User: The target is a putative pre-16S rRNA nuclease from Flavobacteriales.

Target sequence: MLNKQHTKYIGIDYGKKRTGISISDHNKVISFPLDTIDTKKLMIYLEGLIPNEKIEKVIIGKPLKLNNQVHELENDIIKFIKSLKSIFPNIIIERVDERYTSKISNLIIRQSGIKQKSRMNKSIIDKISASLILESYLTMINK

Starting binder: DDDELYKKLEKALEFFELAAIFFEEIINSSDSDSDEETYEDFKEIQKRILKNFSKIRDLLIKLQ

Co-folded model of the target and the binder:
Amino acid sequence: MLNKQHTKYIGIDYGKKRTGISISDHNKVISFPLDTIDTKKLMIYLEGLIPNEKIEKVIIGKPLKLNNQVHELENDIIKFIKSLKSIFPNIIIERVDERYTSKISNLIIRQSGIKQKSRMNKSIIDKISASLILESYLTMINK
Amino acid sequence: DDDELYKKLEKALEFFELAAIFFEEIINSSDSDSDEETYEDFKEIQKRILKNFSKIRDLLIKLQ
């Protein structure tokens, strides 16, 4: 059994092509941006990360149910969760309904209205989204 | 390790500072709000980013 004083949580903004990842401190108060990776490499990435950082919980955002693409993405997330639990039977999966993730993902389009030097690439935007997903969970459990 | 934690906090502080500036510019863009709910959501996101910035800054001060 993991020593909870030294465990961490991660937040995941699961996307069709890219996945943003955030990580907590061991006190589970602060959400840090960690990485953006190809979604097809997510399982391999987590096979290293989870033991190395002693991850106790994986917090995954819920996609909005606006169209068929959102339904297909949720099916991919369910398959991902089953695979993750198969490898890490003791991992705890939490789902959060983070209402801002779709608006954050559309920021590429809105950036045309701001200065070039202030614009953020998709990798940074995905990390912001993952950080907010984890922050939302951390805020809930610490109240 | 305090040195490793300090470096992580510095990186996170820089990240959230840049994110707050980015959202400030989105909120203030001349392309006015085509959706008032969307702009209010961006303001709330910026507020949460600034709250995280403040938490990290406060922890950095305690470590000094």
């Amino acid at each position: 059994m993991l020593n909870k004083q030294h465990t961490k949580y991660i937040g995941i903004d699961y996307g069709k092509k890219r996945t943003g990842i955030s990580i907590s401190d061991h006190n589970k108060v602060i959400s840090f941006p960690l990485d953006t990776i190809d979604t097809k490499k997510l399982m391999i990435y987590l096979e290293g990360l989870i033991p190395n950082e002693k991850i106790e919980k994986v917090i995954i955002g819920k996609p909005l149910k606006l169209n068929n693409q959102v339904h297909e993405l949720e099916n991919d997330i369910i398959k991902f969760i089953k695979s993750l639990k198969s490898i890490f039977p003791n991992i705890i999966i939490e789902r959060v309904d983070e209402r801002y993730t779709s608006k954050i993902s559309n920021l590429i389009i809105r950036q045309s209205g701001i200065k070039q030097k202030s614009r953020m690439n998709k990798s940074i935007i995905d990390k912001i989204s993952a950080s907010l997903i984890l922050e939302s969970y951390l805020t809930m459990i610490n109240k | 390790d305090d040195d490793e934690l300090y470096k992580k906090l510095e990186k996170a502080l820089e990240f959230f500072e840049l994110a707050a500036i980015f959202f400030e510019e989105i909120i203030n863009s001349s392309d006015s709000d085509s959706d008032e709910e969307t702009y209010e959501d961006f303001k709330e996101i910026q507020k949460r980013i600034l709250k995280n910035f403040s938490k990290i800054r406060d922890l950095l001060i305690k470590l000094q």

All structures and binding outcomes here come from computation, not experiment.

What does T38W+D41N do to the binder in the first round?

Expert: It is a predicted loss, so the starting design stays. W38 lies against target K103 and L107, where threonine only grazes K103. However, N41 gives up the aspartate's salt bridge to target K103, keeping only Y100. Losing that charge pair may cost more than the new ring supplies.

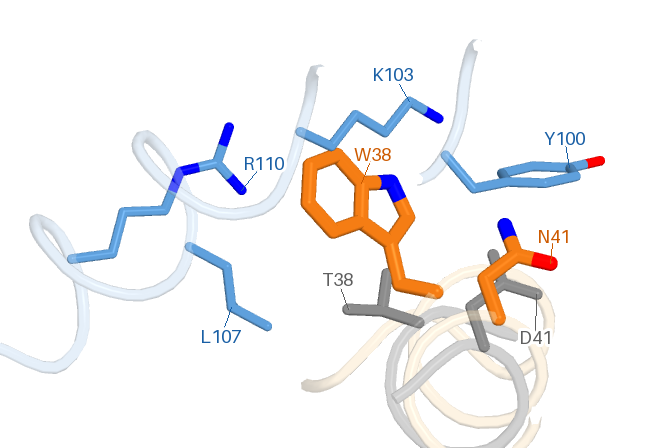
T38W+D41N is shown by target Y100, K103 and L107, with old side chains gray, new ones orange and target residues blue. Here and below, any dashes link polar atoms that lie close in one sampled model; the description keeps to bonds found in a majority of the models.

User: What about L5V+A12S?

Expert: This is a predicted gain and becomes the best design so far. Binder position 5 has no lasting target contact either way, and S12 rests on target F32 as alanine does. Binder I56 now reaches F32 too, but the contacts offer no clear explanation.

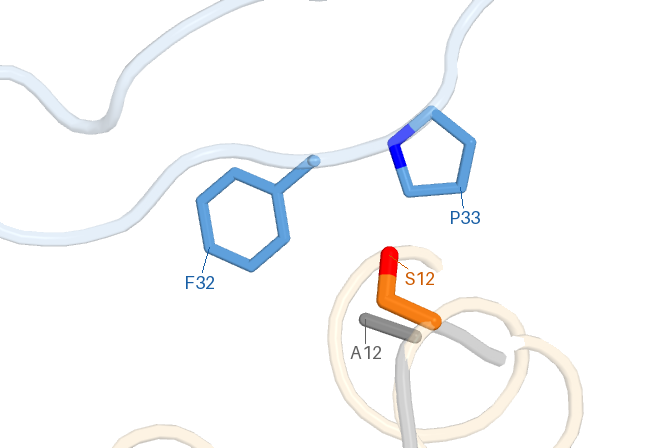
A12S is shown beside target F32 and P33.

User: How does I45F+Q46K fare on that design?

Expert: It is expected to be a much weaker binder and is dropped. Beforehand, I45 in the second helix touches target Y100 and I104, while Q46 has no regular partner. The variant cannot be placed reliably on the target, so the cause is unclear.

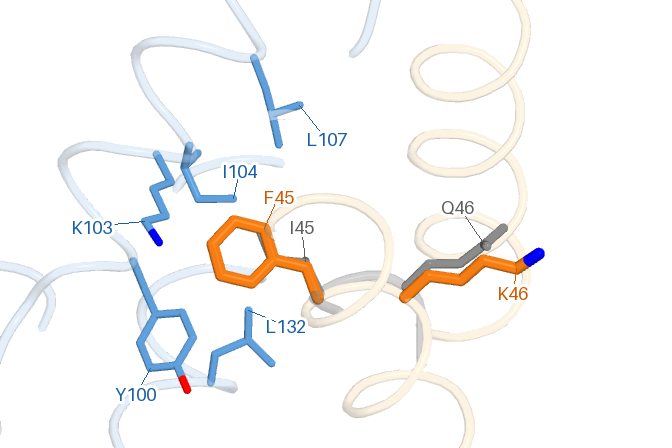
The I45F+Q46K site is shown with target Y100, I104 and L132.

User: And E24Q+F42V?

Expert: A large predicted loss rules it out. Binder position 24 stays off the interface. F42 spans target L107 and R110, whereas valine reaches only L107, and binder F22 and E25 both leave target I114. Valine may be too small for this patch.

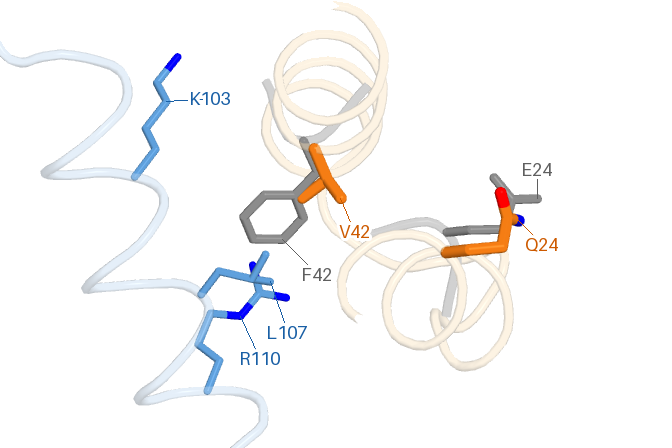
E24Q+F42V appears with target K103, L107 and R110.

User: What happens with F22I+E37D?

Expert: The predicted loss is large, and neither replacement stays. In the first helix, F22 contacts target L107, Q111, I114 and M120, while isoleucine meets N121 and I124 instead. D37 loses only a faint contact with target K103, so removing the broad aromatic ring seems the likelier cause.

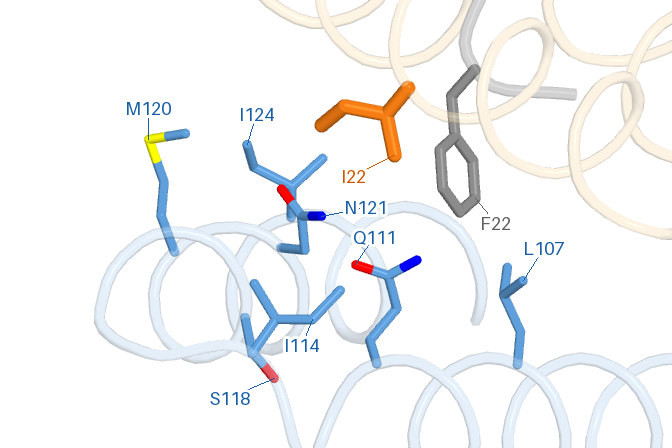
F22I is shown among target L107, Q111, I114, M120, N121 and I124.

User: What does a round with T38Q+F42V give?

Expert: It gives a large predicted loss and is discarded. Q38 turns a glancing contact with target R110 into a hydrogen bond, but V42 again lets go of R110. Both variants containing F42V fare badly, which casts suspicion on it without isolating it.

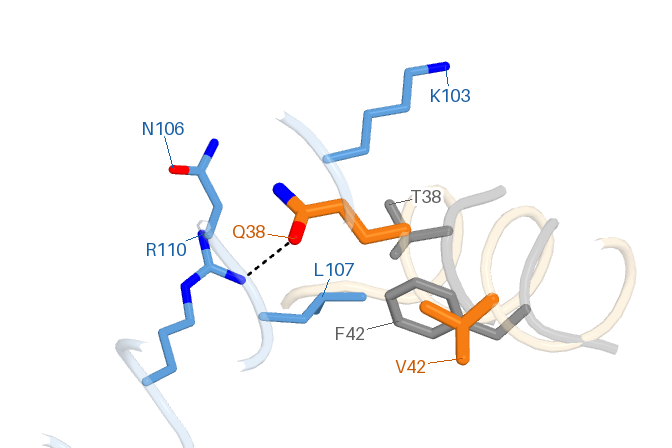
T38Q+F42V is drawn with target K103, L107 and R110.

User: And T38Q+E44D?

Expert: This too is expected to be a much weaker binder, leaving the best design so far unchanged. Q38 only brushes target R110, where threonine also brushes K103. D44 keeps glutamate's contact with target Y100 and adds a hydrogen bond. Those changes explain little, though binder F22 and E25 also lose target L107 and I114, respectively.

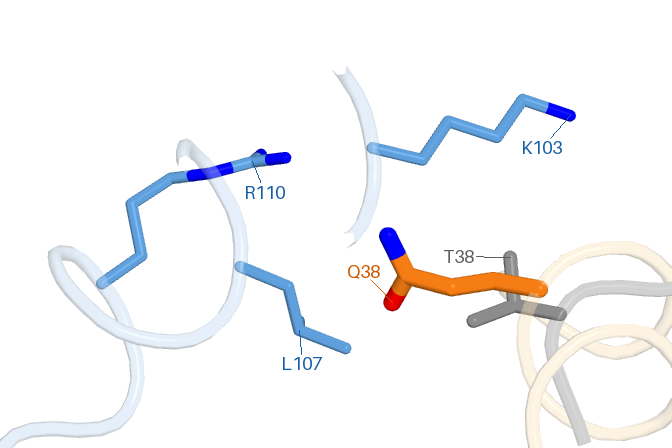
T38Q is shown near target K103, L107 and R110.

User: What comes of F15I+S34Y+I45F+N52Q?

Expert: The result is a predicted gain, and all four carry forward. The binder shifts on the target. I15 retains target P33 and I128 but releases I124 and K127. In the loop, Y34 reaches target Q111, where serine has no steady partner. F45 keeps target I104 and trades Y100 for L132. Q52, longer than the marginally engaged asparagine, lies against target L132 and hydrogen bonds to E135.

Binder F16 also gains target I128 and L132, so better coverage of this hydrophobic surface may be the benefit, though no single replacement can claim it. I45F also belongs to an earlier losing pair, so its companions appear to matter.

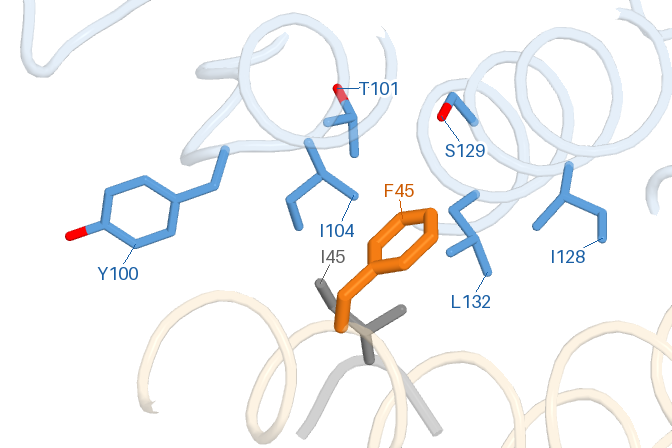
I45F is shown with target Y100, I104, I128 and L132.

User: How about L9Y+F22M+E44R+Q52W?

Expert: That set is rejected as a large predicted loss. In the best design so far, L9 sits on target F32, F22 on I108, E44 skims R99, and Q52 bonds to E135. Tryptophan might disrupt that polar contact, but without a trustworthy pose this is conjecture.

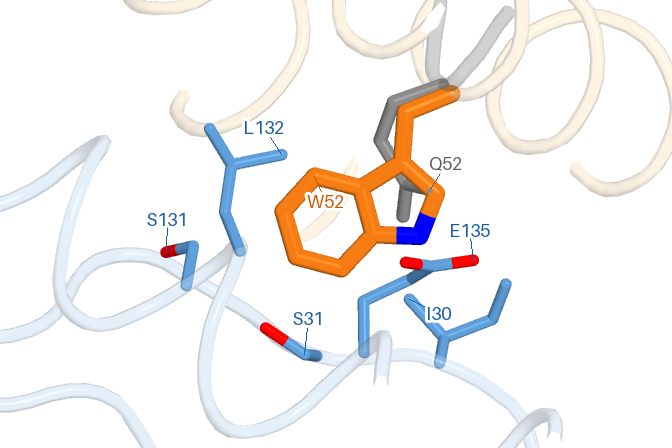
The Q52W site appears with target S131, L132 and E135.

User: What does F23W+E25R do?

Expert: It is expected to make a weaker binder and is not kept. F23 nestles among target I104, I108 and I125, while tryptophan holds only I104, suggesting that the larger ring fits poorly. R25 adds just a light touch on target I114, where glutamate has no stable contact.

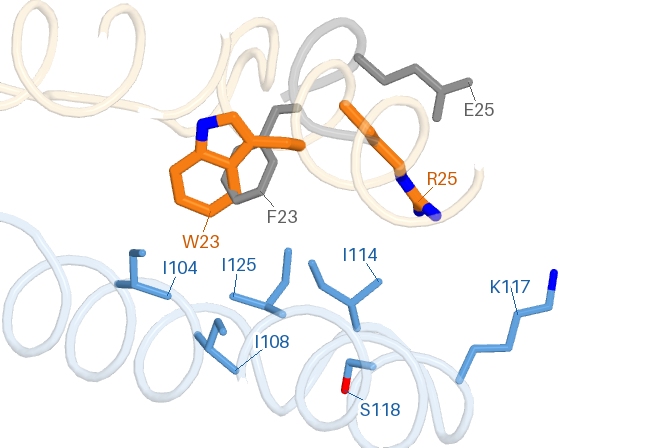
F23W+E25R is drawn with target I104, I108, I114 and I125.

User: And A19G+I56L?

Expert: A predicted gain makes this the best design so far. A19 grazes target I128, and glycine also grazes I124 and I125. L56 adds a faint contact with target S31 to the one with I30. Elsewhere, binder S12, F16 and L18 gain target P33, S131 and I124, respectively. Removing alanine's methyl group may let the first helix settle closer, although the two replacements are not tested separately.

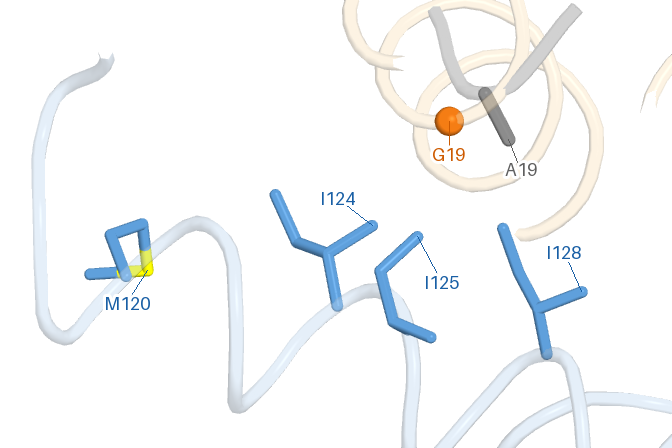
A19G is shown facing target I124, I125 and I128.

User: How does E37L+F42R compare?

Expert: It comes out as a predicted loss and is set aside. L37 engages target K103, I104 and L107, where glutamate hardly reaches K103. But F42 covers target I104, L107 and I108, and arginine merely skims L107. A charged side chain probably suits that nonpolar patch poorly.

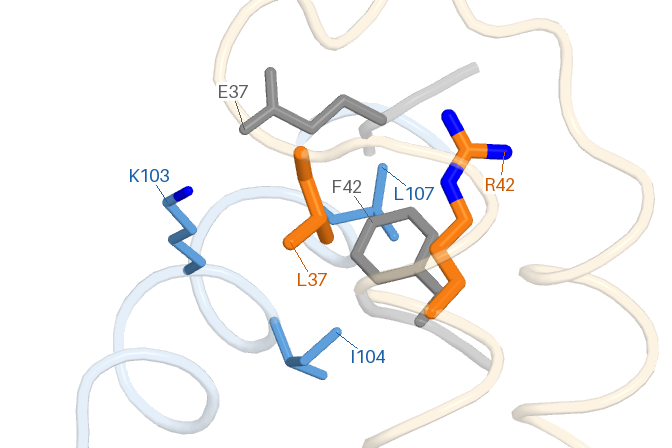
E37L+F42R is shown by target K103, I104 and L107, with the old binder overlaid on the new pose.

User: What about L18Q+I26L?

Expert: Predicted binding is essentially unchanged, so neither is adopted. Q18 rests on target I124 as leucine does, suggesting some tolerance for polarity. L26 just reaches target I108, while isoleucine has no consistent partner.

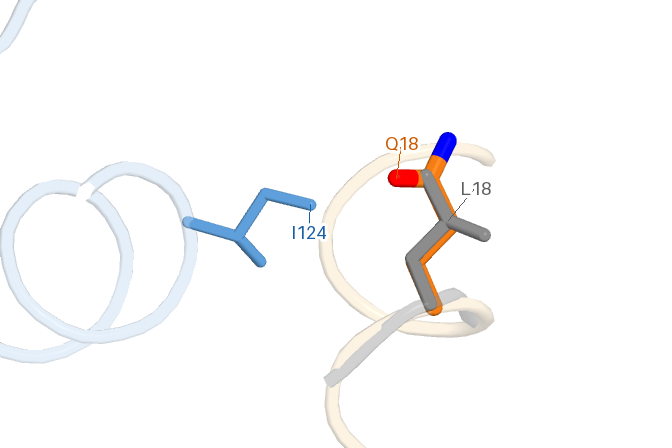
L18Q is shown next to target I124.

User: What is the outcome of D41N+F42Y+F45L+R48S?

Expert: This variant is expected to be a weaker binder and goes no further. The pose moves, and N41 and S48 forfeit salt bridges to target K103 and E98, respectively. Y42 keeps target L107 but loses I104 and I108, while L45 loses L132. Both charge pairing and hydrophobic coverage shrink, and either could be responsible.

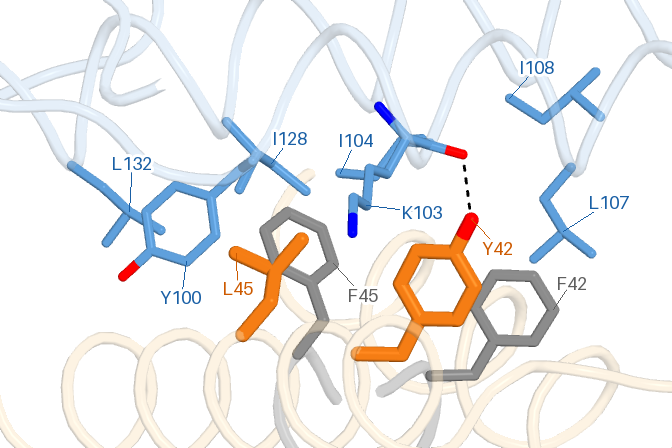
F42Y+F45L appears with target Y100, I104, L107, I108 and L132.

User: And a round with S32L+D33G?

Expert: The prediction is about level, and the best design so far stands. In the binder's loop, position 32 only brushes target Q111 with either side chain, and position 33 stays unengaged, which may explain the indifference.

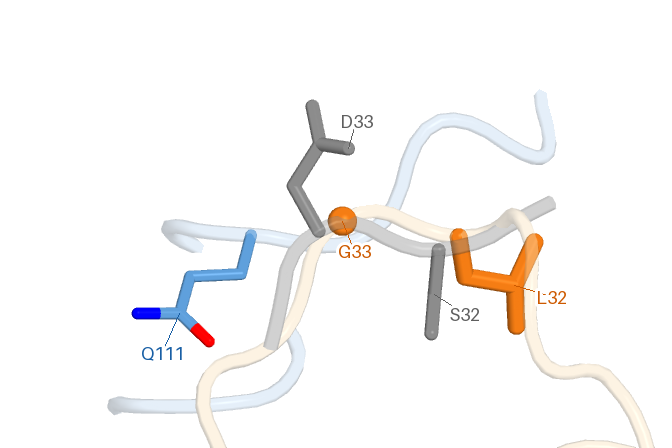
S32L+D33G is shown near target Q111.

User: What does F22V+F45I give?

Expert: It gives a predicted loss, so both phenylalanines stay. V22 keeps target N121 and I125 but loses I108. I45 keeps target Y100 and I104 but loses L132 and a backbone hydrogen bond to Y100. The smaller, branched side chains seem unable to span what the rings cover.

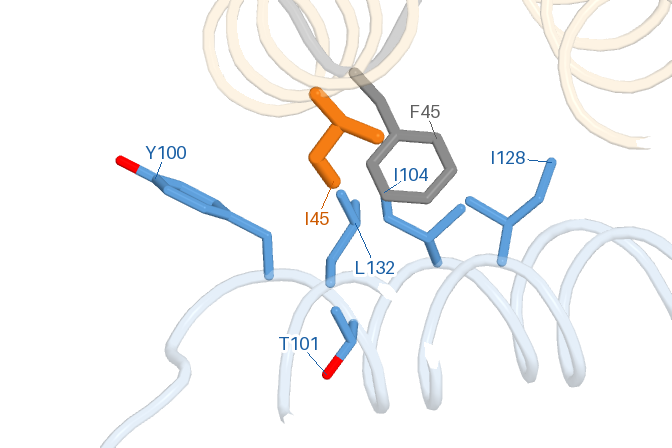
F45I is drawn with target Y100, I104 and L132.

User: Which design is best overall?

Expert: It carries L5V+A12S+F15I+A19G+S34Y+I45F+N52Q+I56L. Its interface is modelled with confidence, and it is expected to be a much stronger binder than the start.

Final sequence: DDDEVYKKLEKSLEIFELGAIFFEEIINSSDSDYDEETYEDFKEFQKRILKQFSKLRDLLIKLQ

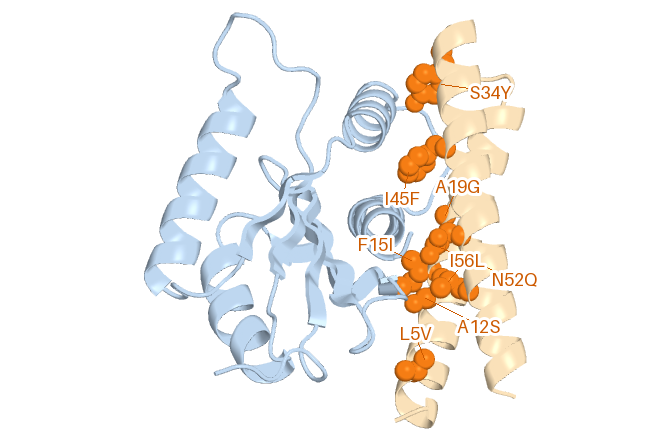
The whole final complex shows the target in pale blue and the binder in pale orange, with side chains that differ from the start as orange spheres.

User: What does this target want from a binder?

Expert: The predictions favor phenylalanines across its hydrophobic helical surface. Binder F22, F23 and F42 together cover target I104, L107, I108 and I125, while F45 bridges I104 and L132. Binder I15 and F16 cover target P33 and I128, and binder L9 meets F32. The favored design also has a tiny residue at 19 and a loop tyrosine at 34, though each arrives with other replacements.

Around that core, the predictions favor complementary polar side chains: binder D41 with target K103, binder R48 with target E98, and binder Q52 and K55 with target E135.

They argue against shrinking binder F22, F42 or F45, enlarging F23 to tryptophan, placing arginine at 42, or neutralizing D41 and R48. Each warning is inferred from combined replacements. Binder positions 18, 26, 32 and 33 look more forgiving.